Designing a minibinder against a cyanobacterial PEP-CTERM protein

The target was a PEP-CTERM protein-sorting domain-containing protein from Cyanophyceae, or possibly one domain of it.

Target sequence: MGLSTSQPVAAATLLEDNFDAENSGTGTLNYSGLANWDVTDGSVDLIGNGFFDFLPSNGLYLDLDGSTGNAGKLESKTTYSFNPGDIVELKFNLAGSQRGDTNSVTVSLGSLLNEVFTLNSPTSLTTITRSFTVASATNAELVFDHSGGDSFGLLLDNVKLSVNPQTPLTSVPEPGSTLGILALGVLAAGSCFNRKLSQEKRSKQDN

Starting minibinder, 71 residues: QKLKDKKLQEKFIKSFLEIVNEKDKELMKKKRKEMLEIFKKAGLTDEEFDFAFKEANFEFAKAVKKEKLKQ

The predicted pose of the binder on its target:
Amino acid sequence: MGLSTSQPVAAATLLEDNFDAENSGTGTLNYSGLANWDVTDGSVDLIGNGFFDFLPSNGLYLDLDGSTGNAGKLESKTTYSFNPGDIVELKFNLAGSQRGDTNSVTVSLGSLLNEVFTLNSPTSLTTITRSFTVASATNAELVFDHSGGDSFGLLLDNVKLSVNPQTPLTSVPEPGSTLGILALGVLAAGSCFNRKLSQEKRSKQDN
Amino acid sequence: QKLKDKKLQEKFIKSFLEIVNEKDKELMKKKRKEMLEIFKKAGLTDEEFDFAFKEANFEFAKAVKKEKLKQ
Repeated sequence: MGLSTSQPVAAATLLEDNFDAENSGTGTLNYSGLANWDVTDGSVDLIGNGFFDFLPSNGLYLDLDGSTGNAGKLESKTTYSFNPGDIVELKFNLAGSQRGDTNSVTVSLGSLLNEVFTLNSPTSLTTITRSFTVASATNAELVFDHSGGDSFGLLLDNVKLSVNPQTPLTSVPEPGSTLGILALGVLAAGSCFNRKLSQEKRSKQDN
Repeated sequence: QKLKDKKLQEKFIKSFLEIVNEKDKELMKKKRKEMLEIFKKAGLTDEEFDFAFKEANFEFAKAVKKEKLKQ
């Protein structure tokens, strides 16, 4: 039995934000004090916990088309670096405006994602998941850019960005020939991340 | 006292309903901007207007939800 270097690498959480700690737990309109985000255009409202609470029992969340009448653009404060072979997962909860219209948000993650989500107003809070294999080294900010400016925005909660880092594949050496190894592909090596950390980081995500 | 003026309150509600019933997003945005200017001249700050507009927005959402439950 030769050496084996194929080991699973635990997912690492890069961003997990349920907004519940914002503003000491109290909603406010046209909020720009987000811990993990810059509001780089327009405005968003921090709502929930009985404050303009369209979706009771979901803590605090964002209305992406804030009360200034200019739709919000959220950019993550962190620029994330990804390596070839990384598997990136983005999860977020999105609901319709609840106000009798249809709204769209563009969600982008550098070159990995640029997708428009359009929801009718009564759409309940829905989990959206996207997964990507990184082809080349890249840097990305996570962006939620709401269209319009009618103050009737989509409702965003429970954002989670995670990565399964690529690990180098270390072949099992066999006497004689390395040309006989056909299991080339995903590289895996090094220390494993703690999988329990990933589970504990999701404590706010599910009600 | 601030929106206790019945005429001003009625004008606010009427203007809000025109906005919420507008299907053209660009025209809706224009109408909201015009409404803001009217109520600023009547003495509201931007903050007071935004809050009042959000209150109307929230009451409308409750009415929409109530109608859906009857289906």

The structures and binding effects described here, however plausible, were all computed rather than measured.

The site lay mostly in loops. The target offered hydrophobic side chains at L29, F51, F52, F54 and F152, acidic groups at D45, D63, D101 and D150, and a positive charge at R99.

In the starting binder, F16 and V20 of helix 1 leaned on target F152. On helix 2, K25 formed a salt bridge with target D150, and R32 hydrogen bonded to the target backbone at S67 and T68. Helix 3 supplied most of the rest: K54 paired with target D45 and D63, N57 bonded to target R99 and S151, and the binder's F51 and F58 both met target F52. Each mutant was built on, and compared with, the best design so far, called the reference.

The binder with D50Q+F51Y+K54R was predicted to bind more avidly than the starting design. Binder Q50 kept the aspartate's hydrogen bond to target N30 and also reached T68. Binder Y51 stayed against target L29 and F52 but left target F51. Binder R54 preserved the salt bridges to target D45 and D63 and added a hydrogen bond to S67, while helix 2 gained contacts with target N103, G149 and F152. No single change could be credited, and all three passed into the new reference.

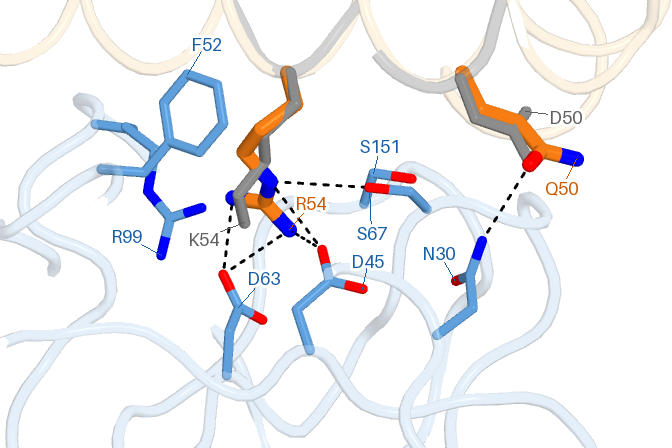
Binder changes K54R and D50Q near target N30, D45, D63 and S67, with old side chains gray, new ones orange and target residues blue. These views use one predicted model apiece and draw its polar contacts as dashes; only those that persist from model to model count as bonds in the text.

The R32A+Y51V+E55F substitutions greatly reduced predicted affinity. In the reference, binder R32 hydrogen bonded to target S67 and S151, and binder Y51 and E55 both touched target F52. The mutant could not be placed reliably, so its contacts were unknown. An alanine side chain cannot make arginine's bonds, but the other changes may also have contributed.

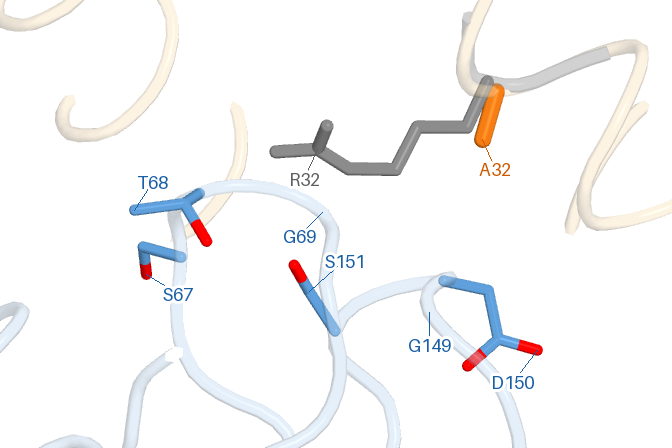
Binder R32A, laid onto the reference pose, near target S67, G69, D150 and S151.

When K25L+F58W+K65I was introduced, the modelled complex was far weaker, with no dependable binding geometry. Binder K25 had paired with target D101 and D150 and bonded to N103, binder F58 had rested on target F52, D53 and F54, and binder K65 had no lasting contact. Leucine in place of lysine beside two aspartates was a plausible cause, though it was not isolated.

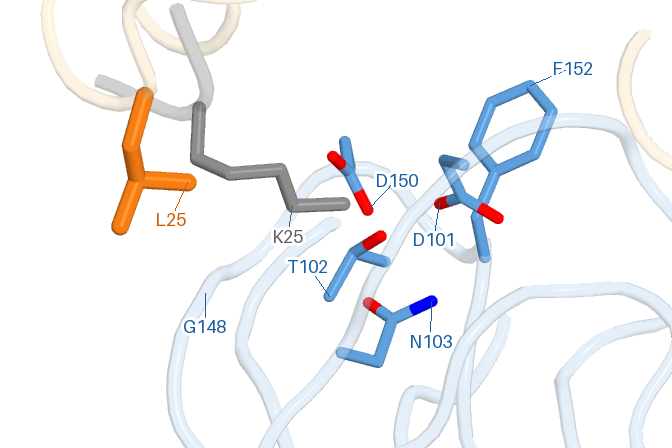
Binder K25L, laid onto the reference pose, near target D101, N103 and D150.

With R32H alone, predicted binding deteriorated sharply versus the reference, and no convincing placement remained. The binder's arginine had bonded to target S151 and the S67 backbone while lying against G69 and D150. Histidine is shorter and mostly neutral, so it probably could not span these two target loops or complement the nearby acid.

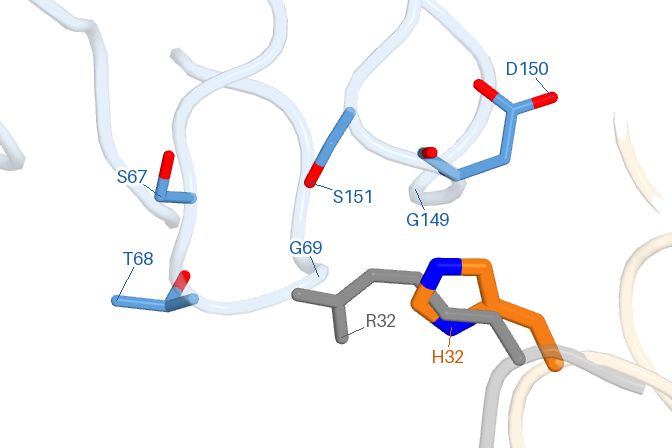
Binder R32H, laid onto the reference pose, near target S67, G69, D150 and S151.

In the K25A+F53M+R54N mutant, predicted recognition of the target was far poorer than in the reference, and the docking was uncertain. Binder K25 and R54 had each engaged a pair of target aspartates, while binder F53 had packed against target S151 and F152. Neutral alanine and asparagine cannot form salt bridges, but that loss could not be separated from the loss of the ring.

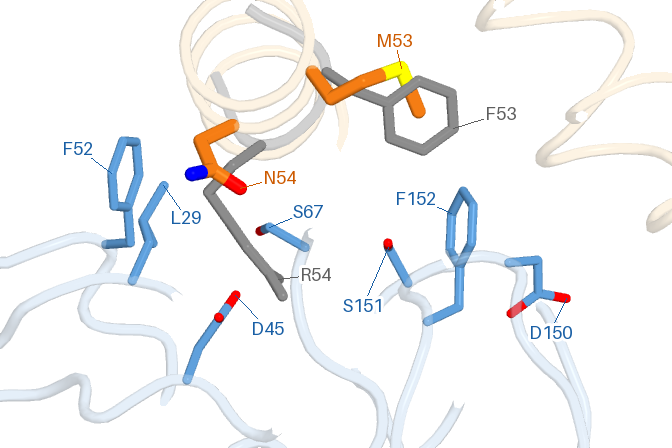
Binder R54N and F53M, laid onto the reference pose, near target D45, S151 and F152.

In the presence of F53M alone, computed binding appeared greatly diminished. Where phenylalanine had covered target S151 and F152, methionine found no stable contact. Binder K25 also lost target D101 and N103, and binder M28 lost target F152. The rigid ring may therefore have both packed against the target and helped position helix 2.

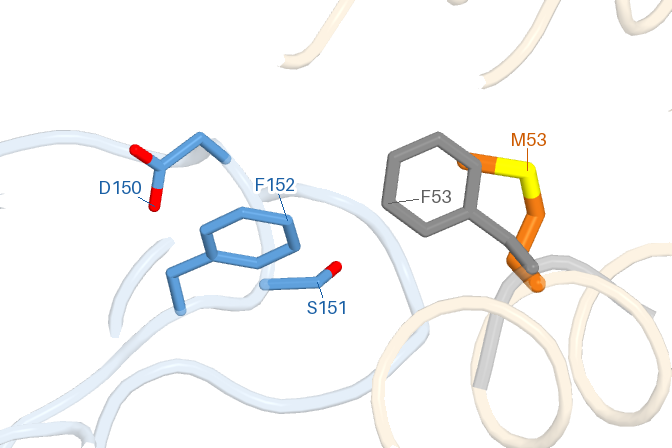
Binder F53M beside target D150, S151 and F152.

The binder with N57Q was expected to bind more avidly than the reference. Like asparagine, glutamine hydrogen bonded to target R99 and the S151 backbone and lay against R99 and F152. Elsewhere, binder Q50 slipped off target T68. The contacts did not explain the gain, although the extra methylene might have eased the geometry of the same bonds. This mutant became the reference.

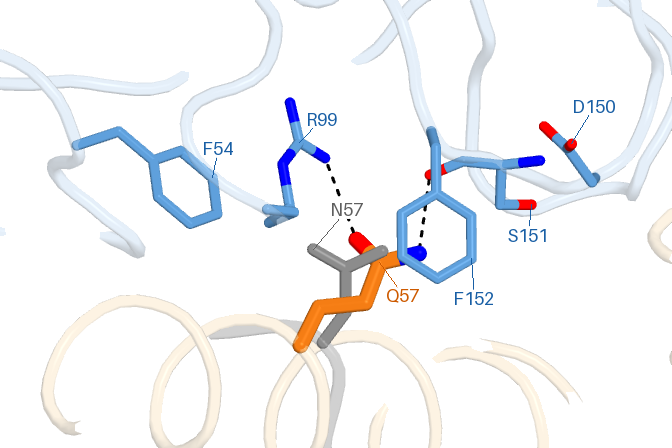
Binder N57Q beside target R99, S151 and F152.

The R54Y+Q57Y+F60W substitutions severely reduced predicted affinity and left no trustworthy structure of the complex. Binder R54 had paired with target D45 and D63, while binder Q57 and F60 had met target R99. Loss of the positive charge, crowding by the larger rings, or both could have been responsible.

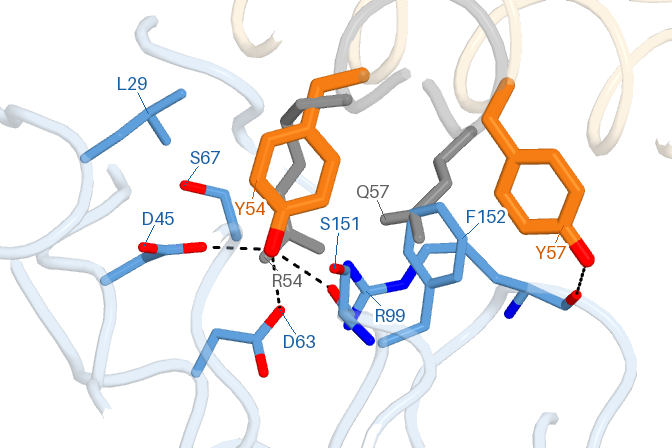
Binder R54Y and Q57Y near target D45, D63, R99 and S151.

When M28Y+Y51L+F58W was introduced, the predicted complex was much weaker. Binder L51 and W58 kept their predecessors' partners, but Y28 touched only target D150, whereas methionine had also reached D101 and F152. Binder F16 and V20 lost target F152 too, and binder K29 left target G149. Disrupted packing around target F152 was a likely cost, though no one change could be blamed.

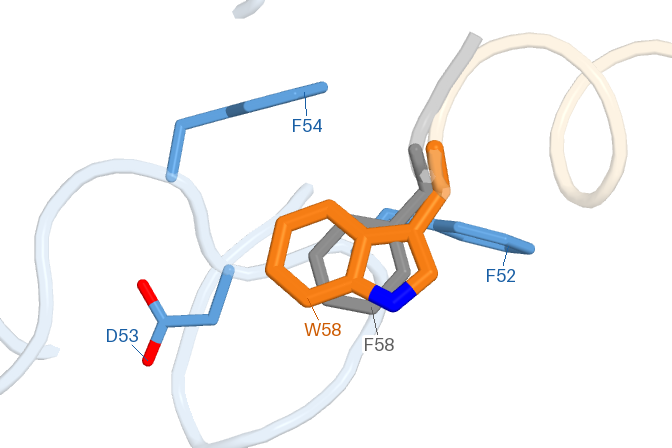
Binder F58W beside target F52, D53 and F54.

With R32H+F58L+F60L, computed binding fell far below that of the reference, and the binder's position was unresolved. Binder F58 had lain along target F52 to F54, and binder F60 against target R99. Since R32H had already been very costly alone, presumably through lost bonds to target S67 and S151, this mutant said little about the leucines.

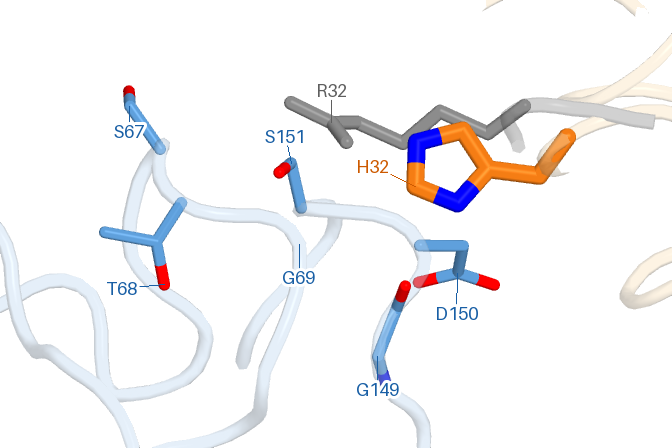
Binder R32H, laid onto the reference pose, beside target S67, T68, D150 and S151.

In the E55V+Q57M mutant, modelled recognition was much poorer, and no reliable arrangement emerged. Binder E55 had touched target F52, and binder Q57 had bonded to target R99 and S151. Methionine resembles glutamine in length but lacks its amide, and valine is less suited to a helix than glutamate, so either change might have hurt.

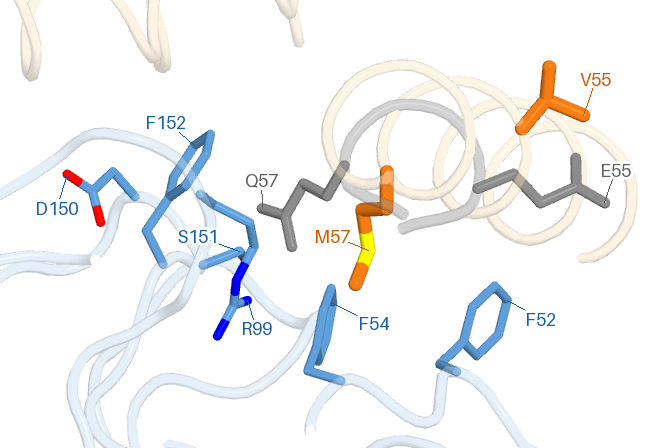
Binder Q57M and E55V, laid onto the reference pose, near target F52, R99 and S151.

In the presence of F60Y, predicted binding appeared greatly diminished. Phenylalanine had packed against target R99, which tyrosine only grazed. Binder Q50 traded its bond to target N30 for one to the S67 backbone, and binder F53 lost target S151. These shifts suggested a reseating of helix 3, but did not clearly account for so large a loss.

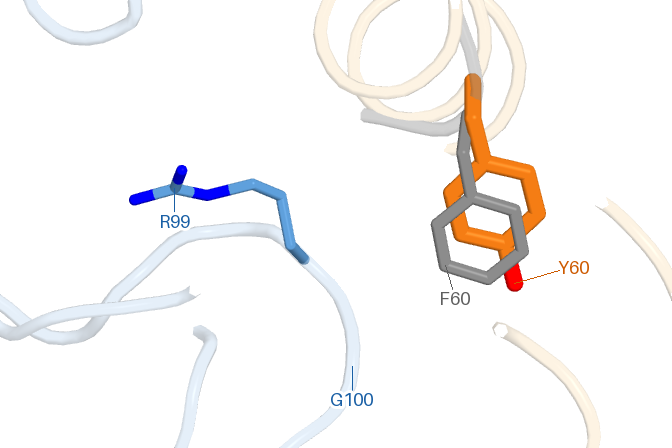
Binder F60Y beside target R99 and G100.

The binder with M28K+R54K was predicted to bind more avidly than the reference. Binder K28 kept methionine's packing against target D150 and F152 and turned a simple contact with D101 into a salt bridge. Binder K54, the starting residue restored, retained the bridges to target D45 and D63 and touched L29, but gave up arginine's bonds to the target backbone at D65 and S151. Lysine's hydrocarbon stem and charged tip plausibly suited the mixed surface facing position 28, although neither change was tested alone. Both were carried forward.

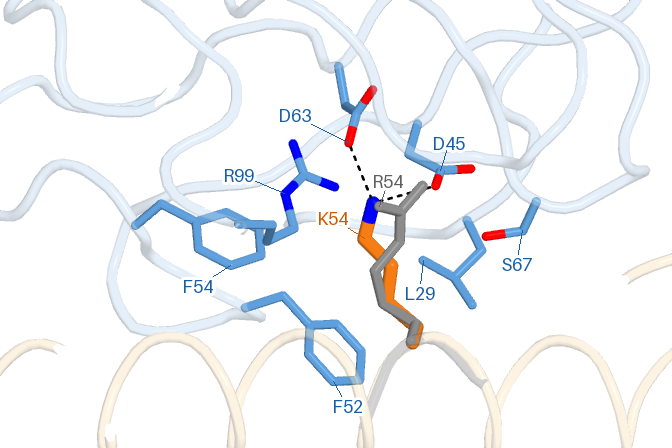
Binder R54K near target L29, D45, F52 and D63.

The K65R substitution was about neutral with respect to predicted affinity. The binder's lysine had only brushed target F54, and arginine made no persistent contact, as might be expected at the rim of an interface. The reference kept K65.

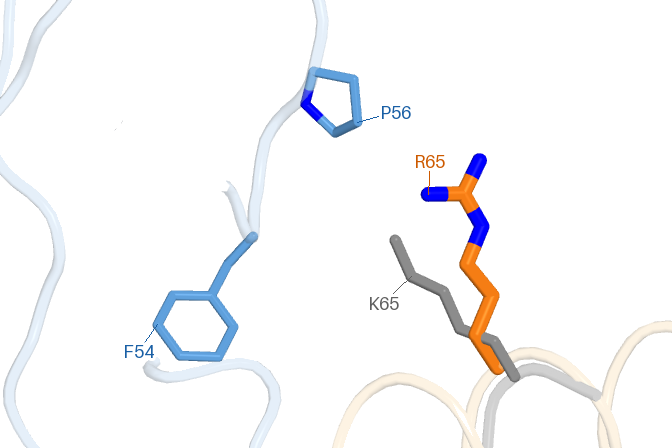
Binder K65R near target F54 and P56.

When Q57R was introduced, the modelled complex was far weaker. Arginine gained a salt bridge to target D63, packing against target F54, and bonds to the target backbone at S97 and G153. However, it lost glutamine's hydrogen bond to target R99 and put a like charge beside that residue, while binder K28 lost target F152. Repulsion and crowding may have outweighed the added contacts.

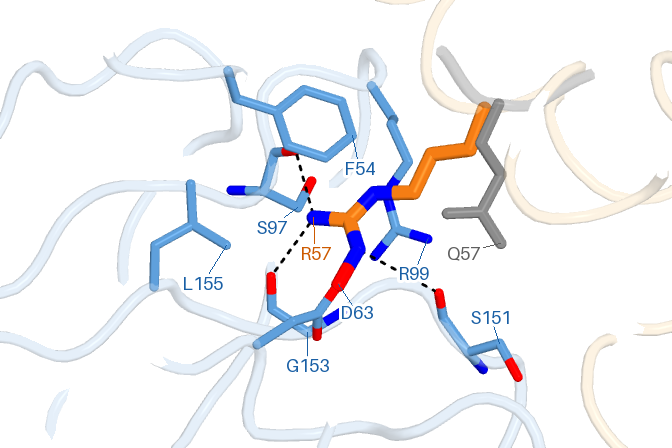
Binder Q57R among target D63, S97, R99 and G153.

With F60Y, now on the reference containing K28 and K54, predicted binding held roughly steady. This time tyrosine lay against target R99 as phenylalanine had. Its earlier cost therefore seemed to depend on the surrounding design, or on variability in the predictions. The change was not retained.

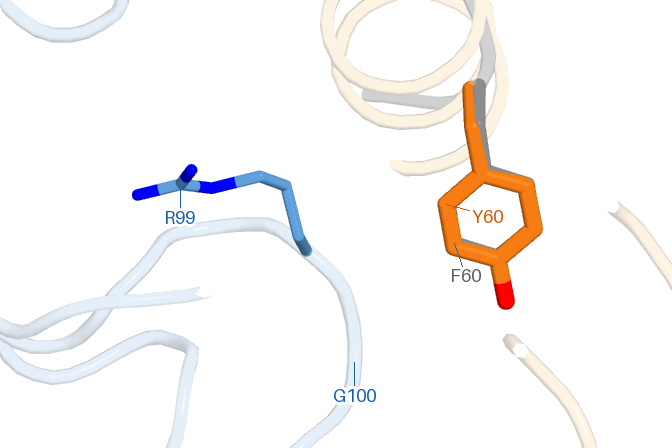
Binder F60Y next to target R99 and G100.

The best design overall differed from the start by M28K+D50Q+F51Y+N57Q. It was predicted to bind far better than the starting binder, through a confidently modelled interface.

Final sequence: QKLKDKKLQEKFIKSFLEIVNEKDKELKKKKRKEMLEIFKKAGLTDEEFQYAFKEAQFEFAKAVKKEKLKQ

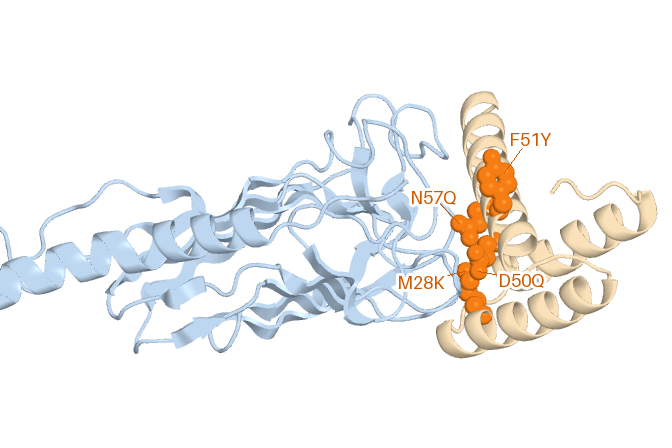
The whole final complex, with the target pale blue, the binder pale orange and side chains that differ from the start as orange spheres.

Taken together, the predictions favored long, positive binder side chains facing the target's acids: K25 and K28 near D101 and D150, and lysine or arginine at position 54 near D45 and D63. Single changes gave the clearest support to binder R32, spanning target S67 and S151, to binder F53 against target S151 and F152, and to a neutral amide, preferably glutamine, at binder position 57 beside target R99. The favored design also kept F16 and V20 on target F152, Q50 bonded to target N30, aromatic rings at positions 51 and 58 around target F52, and F60 against target R99, though most of these preferences were not isolated. The predictions argued against histidine at binder position 32, methionine at 53 and arginine at 57 and, less directly, against removing the charges at 25 and 54 or disturbing the packing around target F152.